Engineer: The binder covers a surface of loops and helices, part hydrophobic and part charged, on a Bacillaceae oxidoreductase.

The target sequence is: MINFAIAGCGRVAAVHAEAIQQAQGAKLLAVCDTNEERLYSFAQNYGAVSAFVDFRAMINDPAIDVVNICTPNALHAEMAIQAMEKGKHVMIEKPMALSIRDADRIIETAKKHHVKATVVHQNRFNEAVQTTRKALEEGKFGKMAYGTANIRWRRGKEYYDQDAWRGTAAMKDGVLMNQCIHTIDLLIWLMGPVKSVMGKTATRTVDIEMEDIGTALLEFQDGSIGVVEGTGAIYPADLGASLNLFGENGTVCIGGNAANQIEKWRFSTSFHKEESKMVSDQSNLPDSVYGEGHKTIVTDFIRAIQTDTEPYVSLKDGKAAIQVILAIYESSKTGKAVDLGTKRDTKKNTLLSG

The starting minibinder, 84 residues long, is: MTNKEKALKLFRIIMKKLGKTPTEESQELFERLFPKEVKTEEDLERLIAYVIAYLDLKIPGLTRKQIKEVVEIVKEFWEKHLKN

Predicted complex (target, then binder):
Amino acid sequence: MINFAIAGCGRVAAVHAEAIQQAQGAKLLAVCDTNEERLYSFAQNYGAVSAFVDFRAMINDPAIDVVNICTPNALHAEMAIQAMEKGKHVMIEKPMALSIRDADRIIETAKKHHVKATVVHQNRFNEAVQTTRKALEEGKFGKMAYGTANIRWRRGKEYYDQDAWRGTAAMKDGVLMNQCIHTIDLLIWLMGPVKSVMGKTATRTVDIEMEDIGTALLEFQDGSIGVVEGTGAIYPADLGASLNLFGENGTVCIGGNAANQIEKWRFSTSFHKEESKMVSDQSNLPDSVYGEGHKTIVTDFIRAIQTDTEPYVSLKDGKAAIQVILAIYESSKTGKAVDLGTKRDTKKNTLLSG
Amino acid sequence: MTNKEKALKLFRIIMKKLGKTPTEESQELFERLFPKEVKTEEDLERLIAYVIAYLDLKIPGLTRKQIKEVVEIVKEFWEKHLKN
């Protein structure tokens, strides 16, 4: 039995609580929020044994094994580090952190305290994505040529008016960091390590400090090319998110609300018969942008703890996603490509510092 | 000033600007969360984000204008009392 605690009792926390309740060998032991009304309502709704106003009091409870960090973005790194310093495993909601420095601190702390940690990129567990990953690992695409992540959503004034922090520079709450990060995670996971980023952001349709549109050209280390199209400016409603992969011997297009529906499936080793089967075999698809991957990522994290192995989504994966987004911001500001080389900062170049 | 004194001073300036009366509980929580060192611009960005997150959780209904005012207060406080 692994005892979970949730920090931050907002809307995403409900999905975490449900996933924990459904997972074999998991118990929701505690919840934490500084807002007492929200805290006690959430604890009652999901049957948490304990409710804490003070996060530090919660992570000092020796009965807690795992802390799910579901608080506002700016608090992720520090809360995760504090929990890990108390020997807790952590599940960190995206974004992992708002800077590379803090992402590295999280990684170093997990290693130092011998705890497991993951970043909640649950869309990796979408069946369409998993099927595509399998084809890629089997070499069915051949040499990769080109990939795209397209996020075409509606986030208008009414969305940004829900909370005063939305869209602020202080929270880095632009469309790329908030709405696009899951699909960006999928693109770089499937296409491989990014060598360079050239990007542009704009604020065109809402009165916010951060971007409502972000685009980027990516060069992957294997020489293939990627494109990110991230926007909240689609009128009047979401058109969906897509992930498209093109190799010399294969084409996969994934669409739907959360990049969860195979639309094209074409390989030199198989033909339209396989695509028709793939499309027809897709039954009930999730209606929400969260998808259904939260149940699976909790189950995987329990497995990683019990077997003393790494979770499917690593901290390095979480860092890679924010690294690309921060590089888009830097490239937009300077007008120059940002080099994301693996080893060295050879000069005072544009390598991200966070 | 000690770190506790710096935190308390900043908290009182923010509360006065927002027209709010601090409680001992809210003051103590803010002091506990206040970082020990805020030297760099990255540290300042983190402090600003921390303050806004704290206020959003404790004081519902803050406006965008109020958030901008708090940001400027934190920046001025940093220049005068924390940067060195």
């Amino acid at each position: 039995m692994i005892n979970f605690a949730i920090a931050g009792c907002g809307r995403v926390a409900a999905v975490h609580a449900e996933a924990i309740q459904q997972a074999q060998g998991a118990k929701l032991l505690a919840v934490c929020d500084t807002n007492e009304e929200r805290l006690y309502s959430f604890a009652q709704n999901y049957g948490a044994v304990s409710a804490f106003v003070d996060f530090r009091a919660m992570i000092n409870d020796p009965a807690i094994d795992v802390v799910n960090i579901c608080t506002p973005n700016a608090l992720h790194a520090e809360m995760a580090i504090q929990a890990m310093e108390k020997g807790k495993h952590v599940m960190i909601e995206k974004p992992m952190a708002l800077s590379i420095r803090d992402a590295d601190r999280i990684i170093e702390t997990a290693k130092k305290h011998h705890v497991k940690a993951t970043v909640v990129h649950q869309n990796r567990f979408n069946e369409a994505v998993q099927t595509t990953r399998k084809a890629l690992e089997e070499g069915k695409f051949g040499k990769m040529a080109y990939g795209t992540a397209n996020i075409r959503w509606r986030r208008g004034k009414e969305y940004y008016d829900q909370d005063a922090w939305r869209g602020t520079a202080a929270m880095k709450d632009g469309v790329l960091m908030n709405q696009c990060i899951h699909t960006i995670d999928l693109l770089i996971w499937l296409m491989g390590p990014v060598k360079s980023v050239m990007g542009k952001t704009a604020t065109r349709t809402v009165d916010i400090e951060m971007e409502d549109i972000g685009t980027a050209l990516l060069e992957f280390q294997d020489g293939s090319i990627g494109v990110v199209e991230g926007t909240g400016a689609i009128y009047p409603a979401d058109l969906g998110a897509s992930l498209n992969l093109f190799g010399e011997n294969g084409t996969v297009c994934i669409g739907g609300n959360a990049a969860n529906q195979i639309e094209k499936w074409r390989f030199s080793t198989s033909f339209h018969k396989e695509e028709s089967k793939m499309v027809s075999d897709q039954s009930n698809l999730p209606d929400s942008v969260y998808g259904e991957g939260h149940k699976t990522i909790v189950t995987d994290f329990i497995r990683a703890i019990q077997t003393d192995t790494e979770p499917y989504v690593s901290l390095k994966d979480g860092k890679a996603a924010i690294q690309v987004i921060l590089a888009i911001y830097e490239s937009s500001k300077t007008g120059k490509a940002v080099d994301l080389g693996t080893k060295r900062d050879t000069k005072k170049n544009t390598l991200l510092s966070g | 000033m000690t770190n506790k004194e710096k935190a308390l001073k900043l908290f009182r300036i923010i509360m006065k600007k927002l027209g709010k009366t601090p409680t001992e509980e809210s003051q103590e929580l803010f002091e506990r969360l206040f970082p020990k060192e805020v030297k760099t611009e990255e540290d300042l960005e983190r402090l600003i984000a921390y303050v806004i997150a704290y206020l959003d959780l404790k004081i519902p209904g803050l406006t965008r204008k109020q958030i901008k005012e708090v940001v400027e207060i934190v920046k001025e406080f940093w220049e005068k009392h924390l940067k060195n």

How are its variants judged?

Analyst: All structures and binding effects here are computed, not measured. Each round is compared with the parent, the best design so far.

Engineer: Do T40S and L57F make the binder less effective?

Analyst: Yes, it is predicted to be less effective, so neither swap is kept. Binder T40 sits in a loop without steady target contact, while L57, on helix 3, grazes target D33, T34, N35, R38 and L75. The variant cannot be placed reliably, so contacts don't explain the loss.

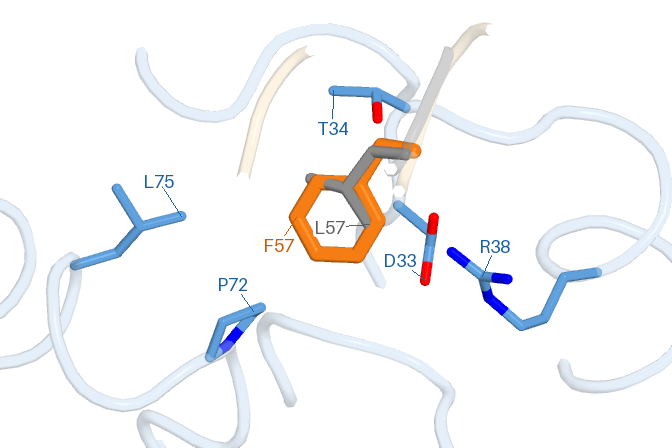
L57F near target D33, T34, R38, P72 and L75, with the old side chain gray, the new one orange and target residues blue. Each close-up shows one of several predicted models, with close polar atoms joined by dashes; only those that persist from model to model count as bonds in the text.

Engineer: How does L57W change affinity?

Analyst: It is expected to raise it greatly, and this becomes the parent. Tryptophan nestles against target G8, C32, D33, T34, T71, P72, L75 and M79. It hydrogen-bonds to target D33, with backbone hydrogen bonds to T34 and R38. Its broad ring probably fills a pocket that leucine only skims, and its ring NH can serve as a donor.

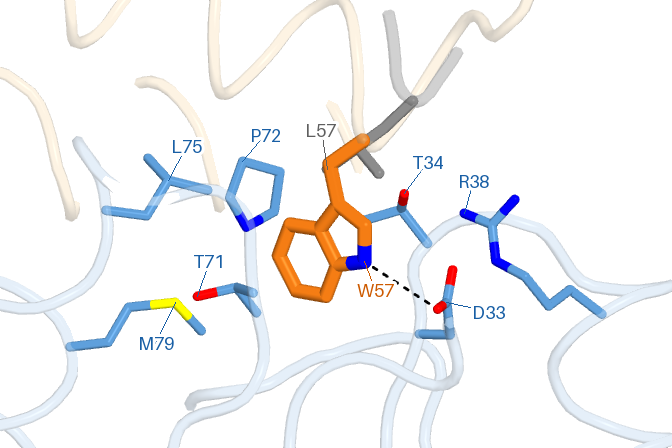
L57W among target D33, T34, R38, T71, P72, L75 and M79.

Engineer: What happens to affinity with E25R and I52V?

Analyst: Predicted affinity rises sharply, and both swaps carry forward. On binder helix 2, E25 has no lasting contact, whereas arginine brushes target V53 and D54, plausibly a better charge near that aspartate. On helix 3, valine retains isoleucine's contact with target M171 and adds A170. Either swap could drive the gain.

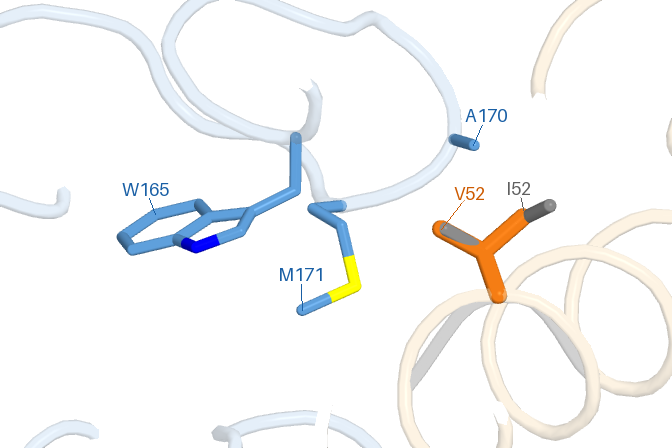
I52V beside target W165, A170 and M171.

Engineer: Is the variant with R25H and Y54I a weaker or stronger partner?

Analyst: Much weaker, by prediction, so the parent stands. Histidine rests on target V53, and binder position 54, on helix 3, trades target T34 for L75. Target D54 loses its contacts with binder R25 and L29 and its salt bridge to binder R32, which may account for part of the drop.

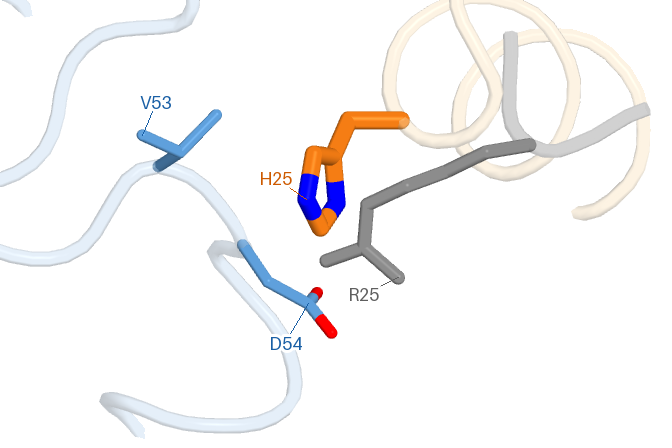
R25H near target V53 and D54, with the old binder laid onto the new pose.

Engineer: Do R64K and I67R leave the binder less effective?

Analyst: Yes, modelled binding weakens, and both are dropped. On binder helix 4, R64 hydrogen-bonds to the backbone of target Y160 and R166, and I67 leans on target A164. Lysine instead pairs with target D161, while the new arginine meets target T168. A salt bridge may be a poor substitute for arginine's hold on the loop backbone, though the swaps aren't separated.

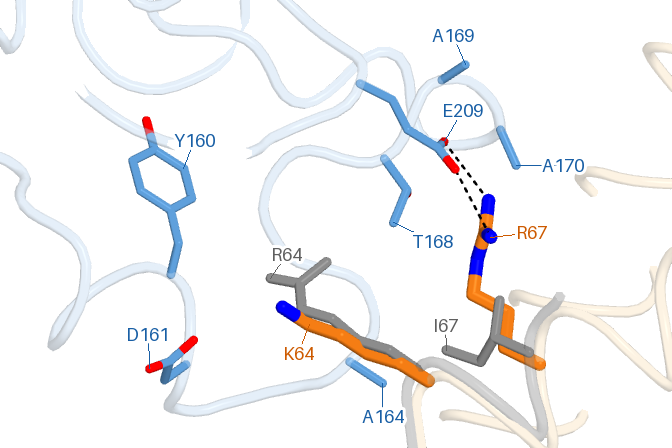
R64K and I67R with target Y160, D161, A164 and T168.

Engineer: How do W57L and W78Y change affinity?

Analyst: They lower computed affinity steeply, and the parent stays. Leucine keeps only target P72 from the tryptophan pocket, and the hydrogen bonds there vanish. Binder position 78, on helix 4, has no stable target contact either way, so W57L is the likelier cause.

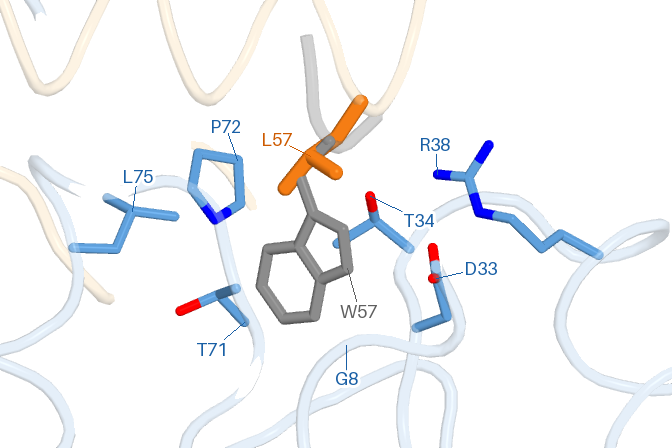
W57L among target G8, D33, T34, R38, T71, P72 and L75.

Engineer: What happens when A53N and W57Q are introduced?

Analyst: Predicted affinity falls a long way, and neither is kept. In the parent, A53 on helix 3 fits against target A74, L75 and M171. Asparagine may be too large and polar there, and glutamine lacks tryptophan's ring. With no dependable pose for the variant, both ideas remain inferences.

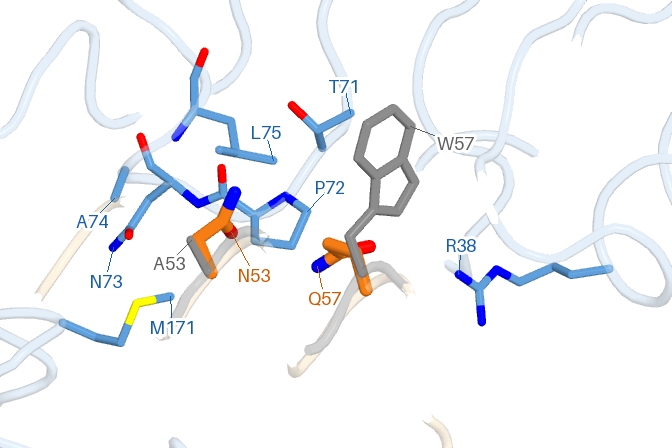
W57Q and A53N near target P72, A74, L75 and M171, with the variant laid onto the earlier design's pose.

Engineer: Do L33R and E42K give a weaker or stronger partner?

Analyst: Far weaker, the prediction suggests, so the parent is unchanged. Binder L33, on helix 2, lies against target M79, and E42, on helix 3, just reaches target R101. The swaps could put a charge on a hydrophobic patch and a lysine near an arginine, but the variant's placement is too uncertain to tell.

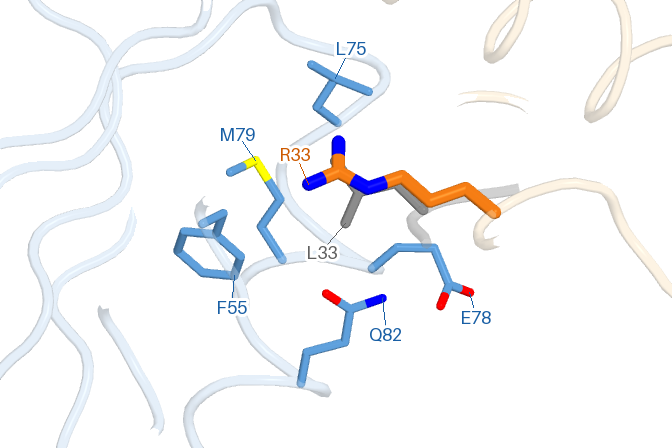
L33R beside target F55, L75, E78, M79 and Q82.

Engineer: Do V51A and D56S render the binder less effective?

Analyst: No, it is predicted to be more effective, and becomes the parent. Both sit on binder helix 3, where position 51 makes no steady target contact before or after. Serine still lies against target W165, giving up aspartate's hydrogen bond to it but removing a negative charge near target D163. Less repulsion may explain the gain, although V51A could contribute.

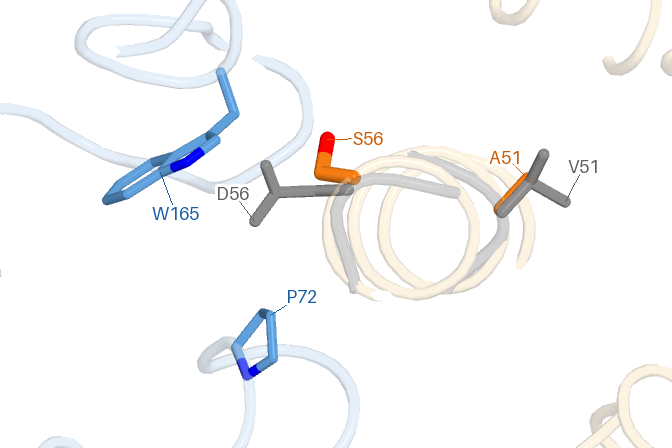
D56S and V51A with target P72 and W165.

Engineer: How do L33I and K68N affect affinity?

Analyst: They are expected to lower it, so neither carries forward. Isoleucine loses leucine's packing with target M79 and only skims F55, E78 and Q82, perhaps because it branches closer to the backbone. Binder position 68, on helix 4, grazes target E209 in both designs.

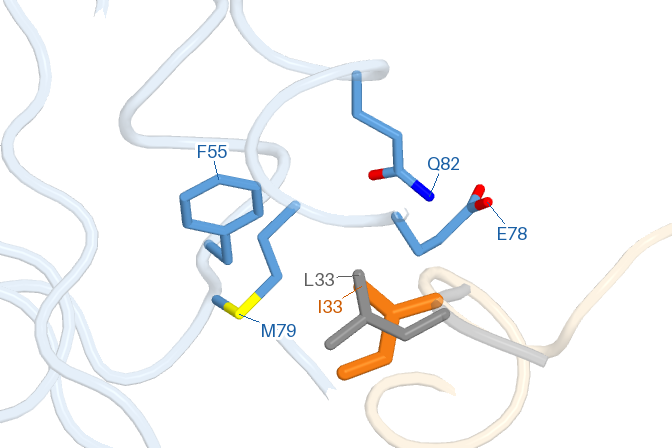
L33I beside target F55, E78, M79 and Q82.

Engineer: What happens to affinity with R25V and W57L?

Analyst: Modelled affinity falls sharply, and the parent holds. In this parent, R25 forms a salt bridge with target D54, whereas valine finds no lasting partner. Leucine at binder position 57 again meets only target P72. Both losses plausibly matter.

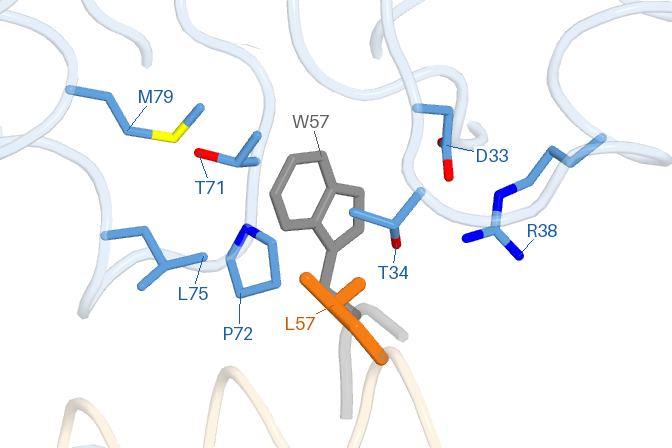
W57L among target D33, T34, R38, T71, P72, L75 and M79.

Engineer: Is the variant with L33A and E42D weaker or stronger?

Analyst: Its predicted binding is much weaker, and it is set aside. Both side chains shorten, so binder position 33 loses target M79 and position 42 loses its faint touch on target R101. A new salt bridge from binder R46 to target E78 apparently cannot compensate.

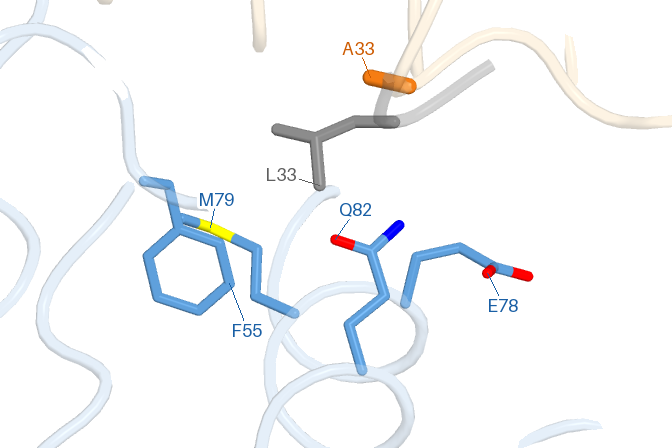
L33A beside target F55, E78, M79 and Q82.

Engineer: Do R32V and W57L make binding less effective?

Analyst: Yes, by prediction, and the parent remains. On binder helix 2, valine keeps the packing with target R56 and the backbone hydrogen bond to Q82, but forfeits the salt bridge to D54. Leucine reaches only target P72. The drop is milder than in the other W57L rounds, possibly because target R56 loses a like-charged neighbor and pairs with binder E31.

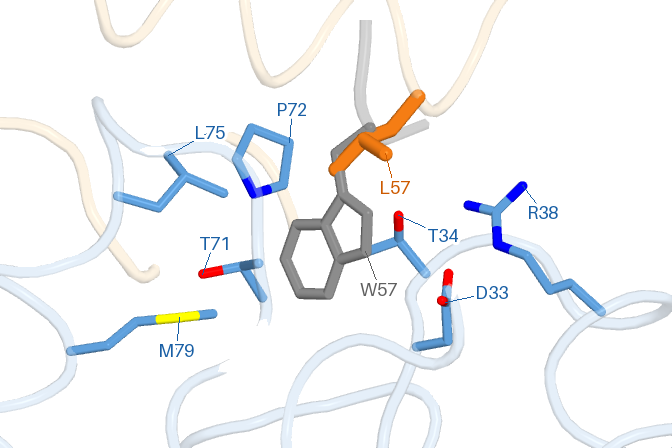
W57L with target D33, T34, R38, T71, P72, L75 and M79.

Engineer: How do R25K and W57M change affinity?

Analyst: They lower computed affinity, and neither is kept. Lysine preserves the charge but only brushes target D54, without the salt bridge. Methionine contacts just target P72, suggesting that a flexible hydrophobic chain cannot stand in for the ring.

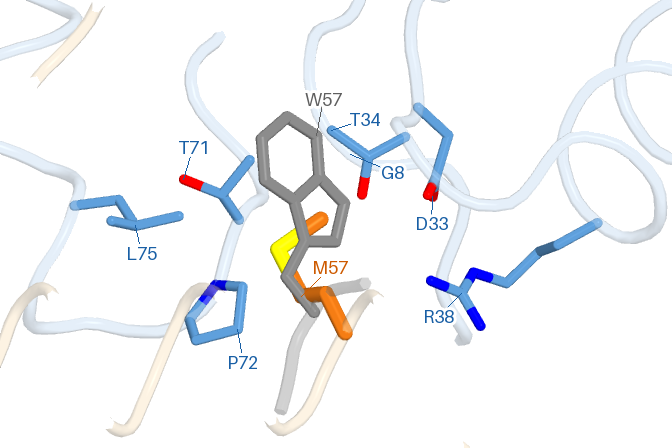
W57M among target G8, D33, T34, R38, T71, P72 and L75.

Engineer: Which design ranks best overall?

Analyst: The one carrying E25R, V51A, I52V, D56S and L57W. It is predicted to bind far better than the start, with a confidently modelled interface.

Its sequence is: MTNKEKALKLFRIIMKKLGKTPTERSQELFERLFPKEVKTEEDLERLIAYAVAYLSWKIPGLTRKQIKEVVEIVKEFWEKHLKN

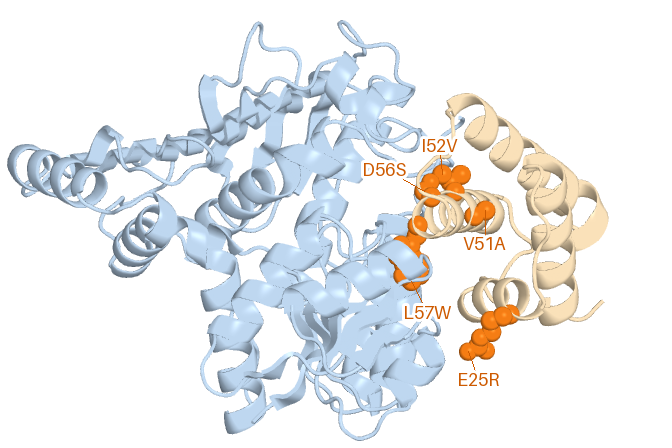
The whole final complex, target pale blue and binder pale orange, with side chains that differ from the start as orange spheres.

Engineer: What does this target want from a binder?

Analyst: Above all, the predictions favor tryptophan at binder position 57, filling the pocket around target T34, P72 and L75 and hydrogen-bonding to D33. That is the only swap isolated, so the other preferences are less certain.

On binder helix 2, they favor arginines at 25 and 32 facing target D54, and leucine at 33 against target M79. On helix 3, they favor compact hydrophobic V52 and A53 by target M171, and a small neutral residue at binder position 56 beside target W165. On helix 4, binder R64 holds the backbone of target Y160, A164 and R166, with binder I67 packing alongside. Salt bridges from binder D43, E45 and R46 to target R101, K172 and D102, respectively, are present but untested.

The predictions argue against shrinking binder W57, charging or reshaping L33, making A53 larger and polar, or placing acidic side chains near target D54 and D163.